Client: The target is a ParB-like nuclease domain-containing protein from Pseudomonadota.

Target sequence: MPTENQSHPPLISSQRHLDPETVRRKAQNFKVFVVRTVELELRGRRYRMLIDGHHNLSAARLVGAEPTWRGPAPKFDRLIRRTPPDEFERFMINNLTDSDWYFVETGEVVQELLPRA

Starting minibinder: QSEIERELEEALRQMREAKNREEFYRLMKRAFDLLRRYIRENGLSPVNLRHVELGEAMFEQQGNFPDDIFKAAKRYHFRILQKLIEEVFQ

In silico complex, binder last:
């Protein structure tokens, strides 16, 4: 079976620069690592987009723990549902912090989400 | 330049210099308020208002983030705010 039919949407982030000391401290001291994502189809492909818990994710990976996956918090979730899909898609594509959207697993930029020339 | 634009520029300057969570949070909330006021007073698109509200809700989602992640949280949310400002003032 082709793996694309059995995989979760890939996890992507727009924050590359994390504080290593914070990651180590969380890895040493936390047992639960909450990470929030929104799952969205953008430009023909489905992604799990990180929206909170970037340090928690790195800490969980460092100690081999599974993150506690959550969706958007209630207020944000309500606003998402009230927002026309095209507007929310534009908001998320442009919601960059310190890098373009990149695949967390590989570090590679998500070419489909770059600004179109 | 309008009074709102001057107040917003000052809030951004202060956010860059903010030394603690309480100061940064206050300035972020003020910036969102100024953006909403600007949008309404200039009759801008409802899309602009909805995007500002989405950005504020993302910021509030983190809640009262601890001081020990302050530097990372500041960078993250400040850049989101800058993108919203660019969208509103384009």
């Amino acid at each position: 079976m082709p793996t694309e039919n059995q995989s979760h949407p890939p996890l992507i982030s727009s924050q590359r620069h994390l504080d290593p000391e914070t990651v180590r401290r969380k890895a040493q001291n936390f047992k639960v690592f909450v990470v929030r994502t929104v799952e969205l189809e953008l430009r023909g492909r489905r992604y799990r987009m990180l929206i909170d818990g970037h340090h928690n994710l790195s800490a969980a990976r460092l100690v081999g723990a599974e993150p506690t996956w959550r969706g958007p918090a209630p207020k944000f979730d309500r606003l998402i549902r009230r927002t026309p899909p095209d507007e929310f898609e534009r908001f998320m594509i442009n919601n960059l912090t310190d890098s373009d959207w990149y695949f967390v697993e590989t570090g590679e930029v998500v070419q489909e989400l770059l600004p179109r020339a | 330049q309008s009074e709102i634009e001057r107040e917003l520029e000052e809030a951004l300057r202060q956010m860059r210099e903010a030394k603690n969570r309480e100061e940064f949070y206050r300035l972020m909330k003020r910036a969102f308020d100024l953006l909403r006021r600007y949008i309404r007073e200039n009759g801008l698109s409802p899309v602009n208002l909805r995007h500002v509200e989405l950005g504020e809700a993302m910021f509030e989602q983190q809640g009262n983030f601890p001081d020990d992640i302050f530097k990372a949280a500041k960078r993250y949310h400040f850049r989101i705010l800058q993108k919203l400002i660019e969208e509103v003032f384009q």

All structures, and all judgments of whether binding rises, falls or holds, are computed rather than measured.

Client: What does D68K do? In the binder's fourth helix, D68 forms a salt bridge with target R25 and a backbone hydrogen bond to T22.

Consultant: Predicted binding is weaker. The lysine pairs with target E21 but brings a positive charge near R25, probably trading attraction for repulsion.

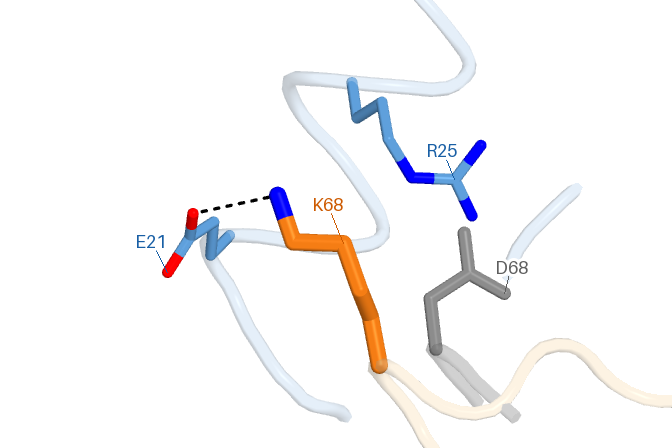
D68K near target E21 and R25, with the old side chain gray, the new one orange and target residues blue. Here and below, any dashes link polar atoms that lie close in one sampled model; the text follows the consensus of the predictions, so the two can differ.

Client: And Q62N, in the third helix? Q62 only grazes target D52.

Consultant: Predicted binding is about the same. The shorter amide rests against D52 and hydrogen-bonds to the target's I51 backbone, without evident benefit. The starting design stays.

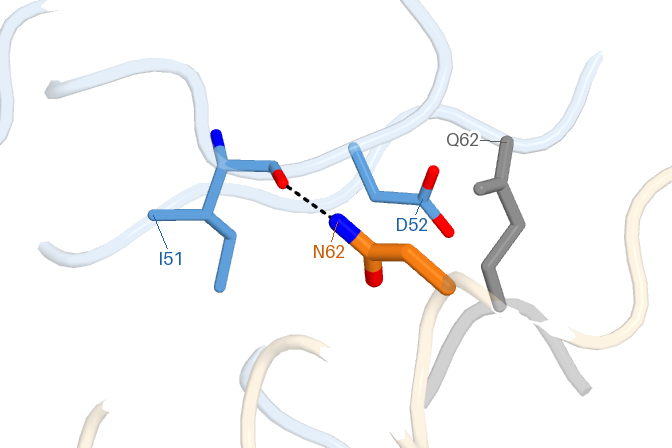
Q62N with target I51 and D52.

Client: How about E60D with D68E? E60, in the third helix, pairs with target K75, and D68 engages R25 and T22.

Consultant: This variant is predicted to bind much worse. Both salt bridges survive, but position 68 loses its T22 bond and its packing against R25. Side-chain length may matter alongside charge, though neither mutation is isolated.

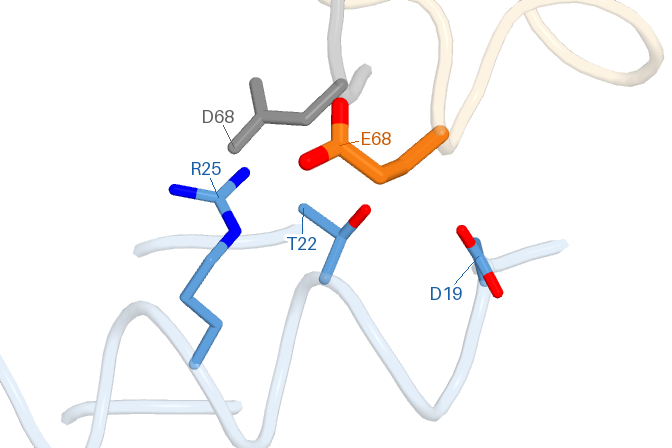
D68E with target D19, T22 and R25.

Client: What about A57W? This third-helix alanine sits against target K75 and F76.

Consultant: The predicted effect is strongly negative. No reliable bound arrangement emerges, probably because tryptophan is too bulky for the space.

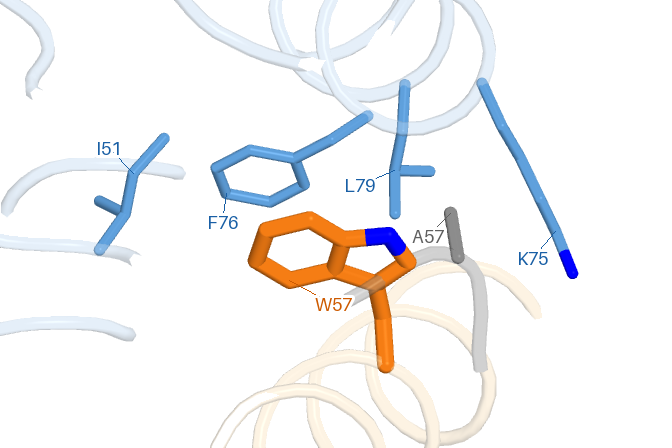
A57W with target I51, K75, F76 and L79.

Client: What happens with M58L plus I80H? Third-helix M58 touches target I51, F76, F91 and N95, while fourth-helix I80 touches N95 and T97.

Consultant: Predicted binding is stronger, making this the best design so far. L58 keeps the aromatic partners F76 and F91, and H80 keeps N95. Binder Q62 gains a hydrogen bond to the target's I51 backbone, and binder R79 reaches D98. The helices may settle more favorably, but neither mutation can be credited alone.

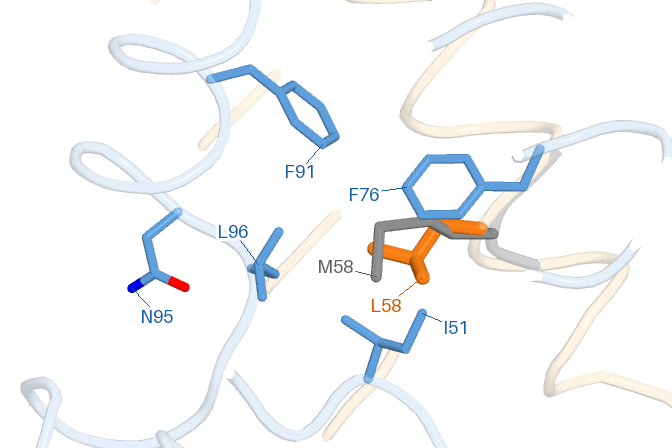
M58L with target I51, F76, F91, N95 and L96.

Client: Building on that, what about F65N? This binder loop residue has no steady target contact.

Consultant: It is predicted to bind worse. The asparagine hydrogen-bonds to target K26 and D52, but binder D68 lets go of R25. That lost salt bridge may outweigh the new bonds.

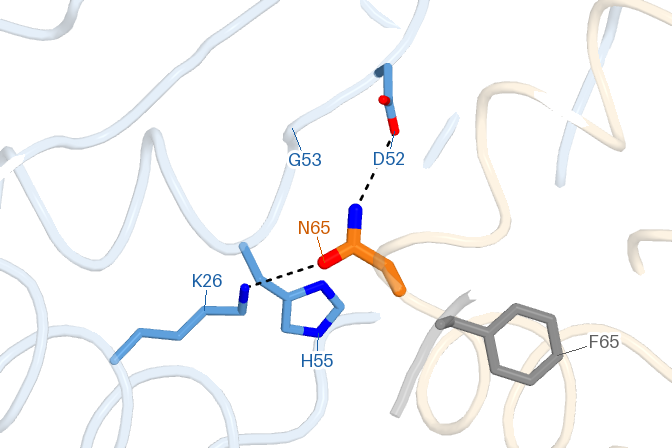
F65N with target K26, D52, G53 and H55.

Client: And E60L with Y76F? E60 pairs with target K75, and fourth-helix Y76 lies against target Q15, H54 and T97.

Consultant: Predicted binding is far weaker. The phenylalanine keeps those neighbors, but leucine cannot form the salt bridge. Binder H51 and Q61 also lose hydrogen bonds to the target's E87 and I51 backbones. The missing charge is a plausible cause, though the missing hydroxyl could contribute.

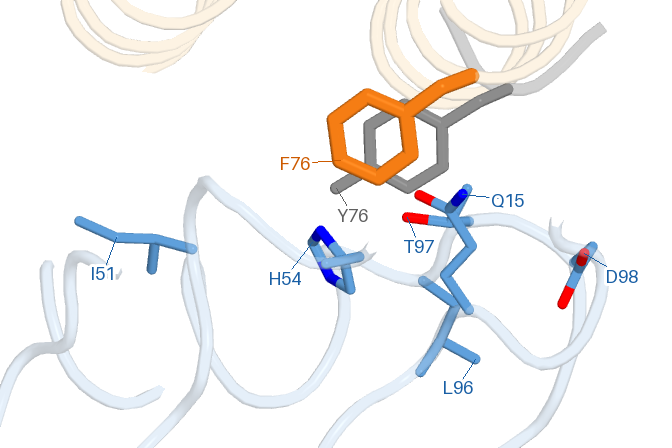
Y76F with target Q15, I51, H54, L96, T97 and D98.

Client: How does K83Y fare? In the fourth helix, K83 just brushes target N94.

Consultant: The predicted effect is negative. The tyrosine settles against N94 and binder H80 gains contact with target F91, so the contacts don't explain the decline.

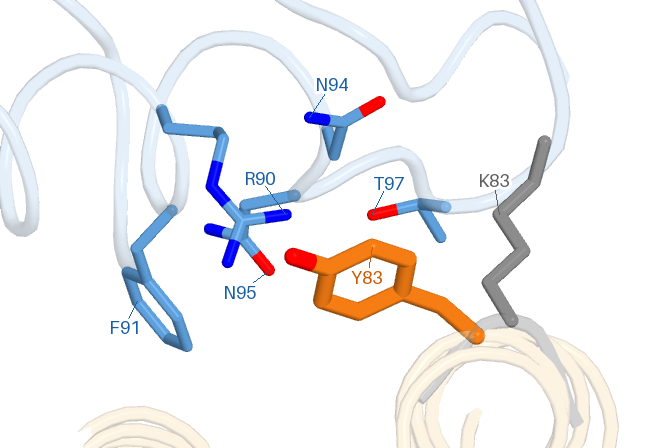
K83Y with target R90, F91, N94, N95 and T97.

Client: What about L54I? Third-helix L54 nestles among target F76, L79, I80, F88 and F91.

Consultant: The variant is predicted to bind far worse. Isoleucine keeps F88 and F91 and adds T83, but loses the rest, while binder L58 loses F91. Branching nearer the backbone seems a poor fit for this hydrophobic pocket.

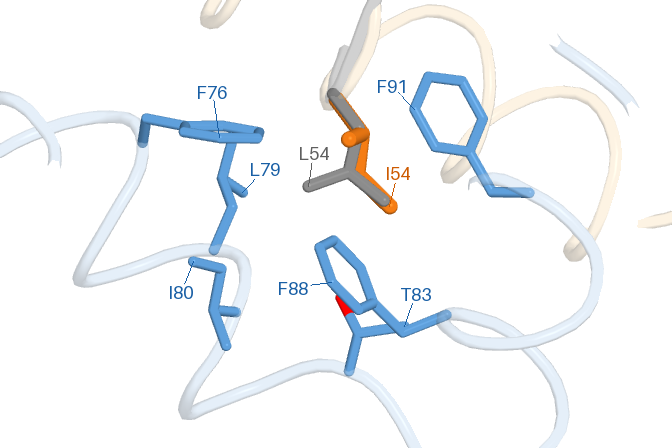
L54I with target F76, L79, I80, T83, F88 and F91.

Client: And L54F together with A57V? L54 occupies that pocket, with A57 alongside at target K75 and F76.

Consultant: Predicted binding is much weaker. The phenylalanine reaches target M92 and N95 but loses I80, and the valine adds L79. Binder E53 pairs with target R82, yet H51 loses its E87 bond and L58 loses F91. The combined bulk may displace the helix.

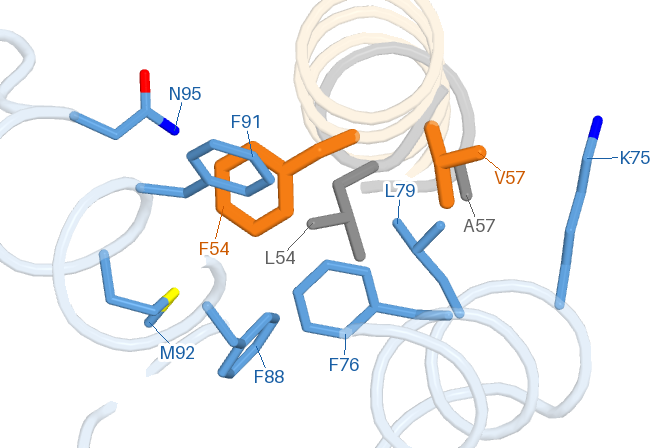
L54F and A57V with target K75, F76, L79, F88, F91, M92 and N95.

Client: What does R50K do? Third-helix R50 leans on target P84 and forms a salt bridge with E87.

Consultant: Its predicted effect is strongly negative. Lysine abandons both for target T83 and the R82 backbone, while binder L54 loses target I80 and L58 loses F91. Arginine's longer reach and broad charged tip probably help position the helix.

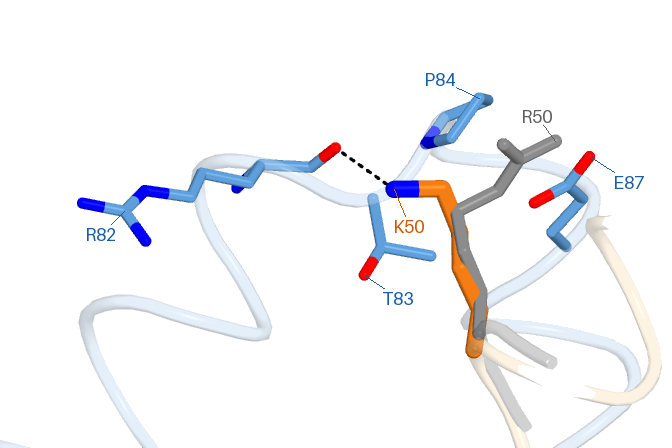
R50K with target R82, T83, P84 and E87.

Client: How about D68S with R79M? D68 pairs with target R25, and fourth-helix R79 touches T97 and D98.

Consultant: This is predicted to bind much worse. Serine only skims target D19, and methionine retains just D98. Binder E53, Q61 and I69 gain contacts, but H51 loses its E87 bond. Removing charges that complement the target may be responsible, though the mutations' shares are unknown.

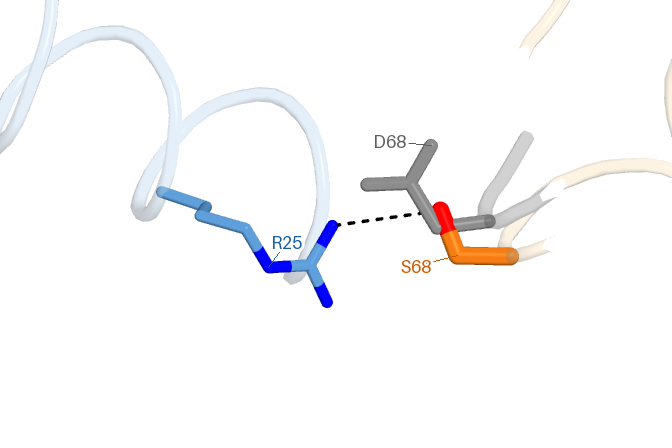
D68S with target R25.

Client: And Q61R? Third-helix Q61 touches target R36 and A73 and hydrogen-bonds to the I51 and A73 backbones.

Consultant: Predicted binding is far weaker, and the complex cannot be modelled with confidence. A longer, positive side chain may crowd the site and repel R36.

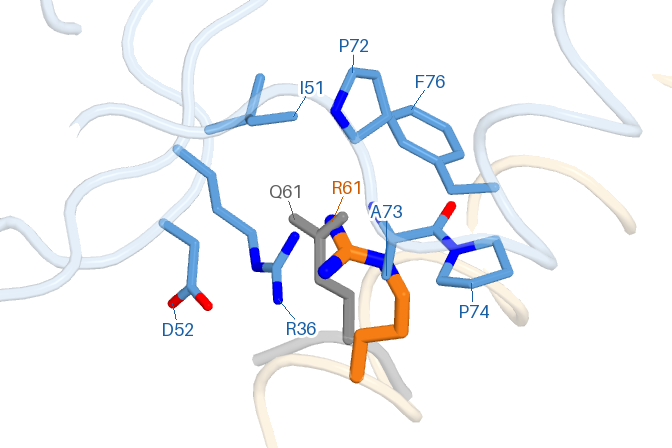
Q61R overlaid on the earlier design's pose, with target R36, I51, D52, P72, A73, P74 and F76.

Client: What happens with I69E? Fourth-helix I69 rests against target T22.

Consultant: The predicted effect is positive, and this becomes the best design so far. Glutamate keeps T22 and adds packing and a salt bridge with target K26. With binder D68 already facing R25, another acid probably suits this positive patch.

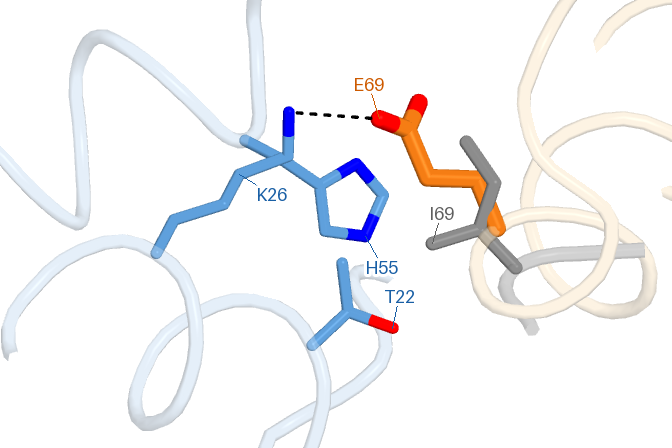
I69E with target T22, K26 and H55.

Client: From there, what about Q61M with Q62I? Both glutamines hydrogen-bond to the target's I51 backbone. Q61 also engages A73 and R36, and Q62 touches D52.

Consultant: The pair is predicted to bind far worse. Methionine contacts target R36, I51, P72 and A73, and isoleucine keeps D52, but the hydrogen bonds vanish. Binder L54 also loses target I80, and E69 loses T22. Nonpolar packing apparently cannot replace the amides' bonds, though neither mutation is tested alone.

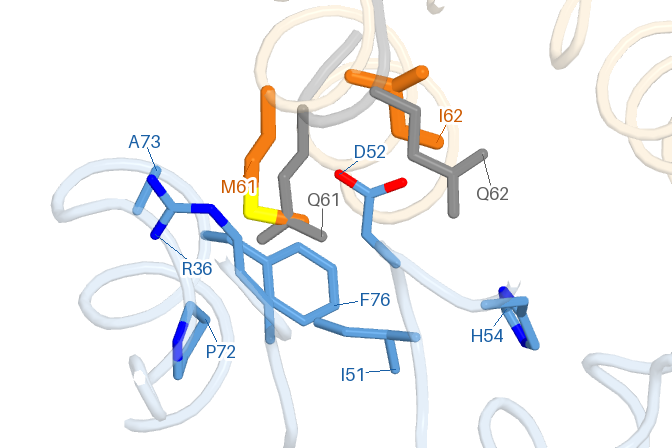
Q61M and Q62I with target R36, I51, D52, H54, P72, A73 and F76.

Client: And G55K? This third-helix glycine makes only glancing contact with target F91.

Consultant: Predicted binding is much weaker. Lysine lies against F91 and hydrogen-bonds to target N95, but binder H51, Q61 and D68 lose their bonds to target E87, I51 and T22, respectively. Such scattered losses suggest that the added bulk shifts the whole binder.

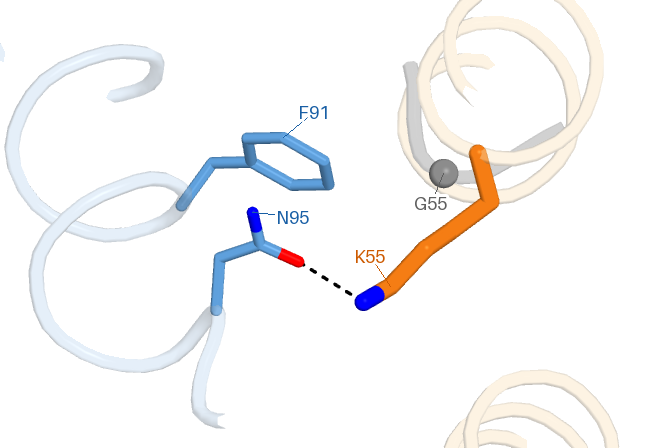
G55K with target F91 and N95.

Client: Which design is best overall, and what does this target want?

Consultant: The best carries M58L, I80H and I69E, and is predicted to bind far better than the start, with a confidently modelled interface.

Final sequence: QSEIERELEEALRQMREAKNREEFYRLMKRAFDLLRRYIRENGLSPVNLRHVELGEALFEQQGNFPDDEFKAAKRYHFRHLQKLIEEVFQ

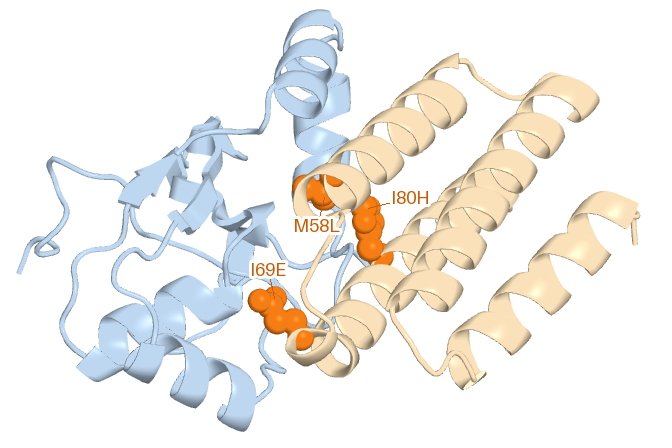
The final complex, with the target pale blue, the binder pale orange and side chains that differ from the start as orange spheres.

Consultant: The predictions favor a closely fitted hydrophobic core on the binder's third helix: leucines at 54 and 58 against target F76 and F91, with small residues at 55 and 57. Around it, they favor binder R50 and H51 at target E87, E60 at K75, glutamine at 61, and either amide at 62 for backbone hydrogen bonding.

On the fourth helix, they favor acidic D68 and E69 facing target R25 and K26. Binder R75, Y76, R79 and H80 line the surface around target H17, H54, T97 and D98, though their individual contributions are untested.

The predictions argue against bulk at binder positions 55 and 57, positive charge at 61 or 68, and stripping out the polar partners. Even conservative swaps at 50 and 54 fare poorly, and new contacts are a bad trade when established ones are lost.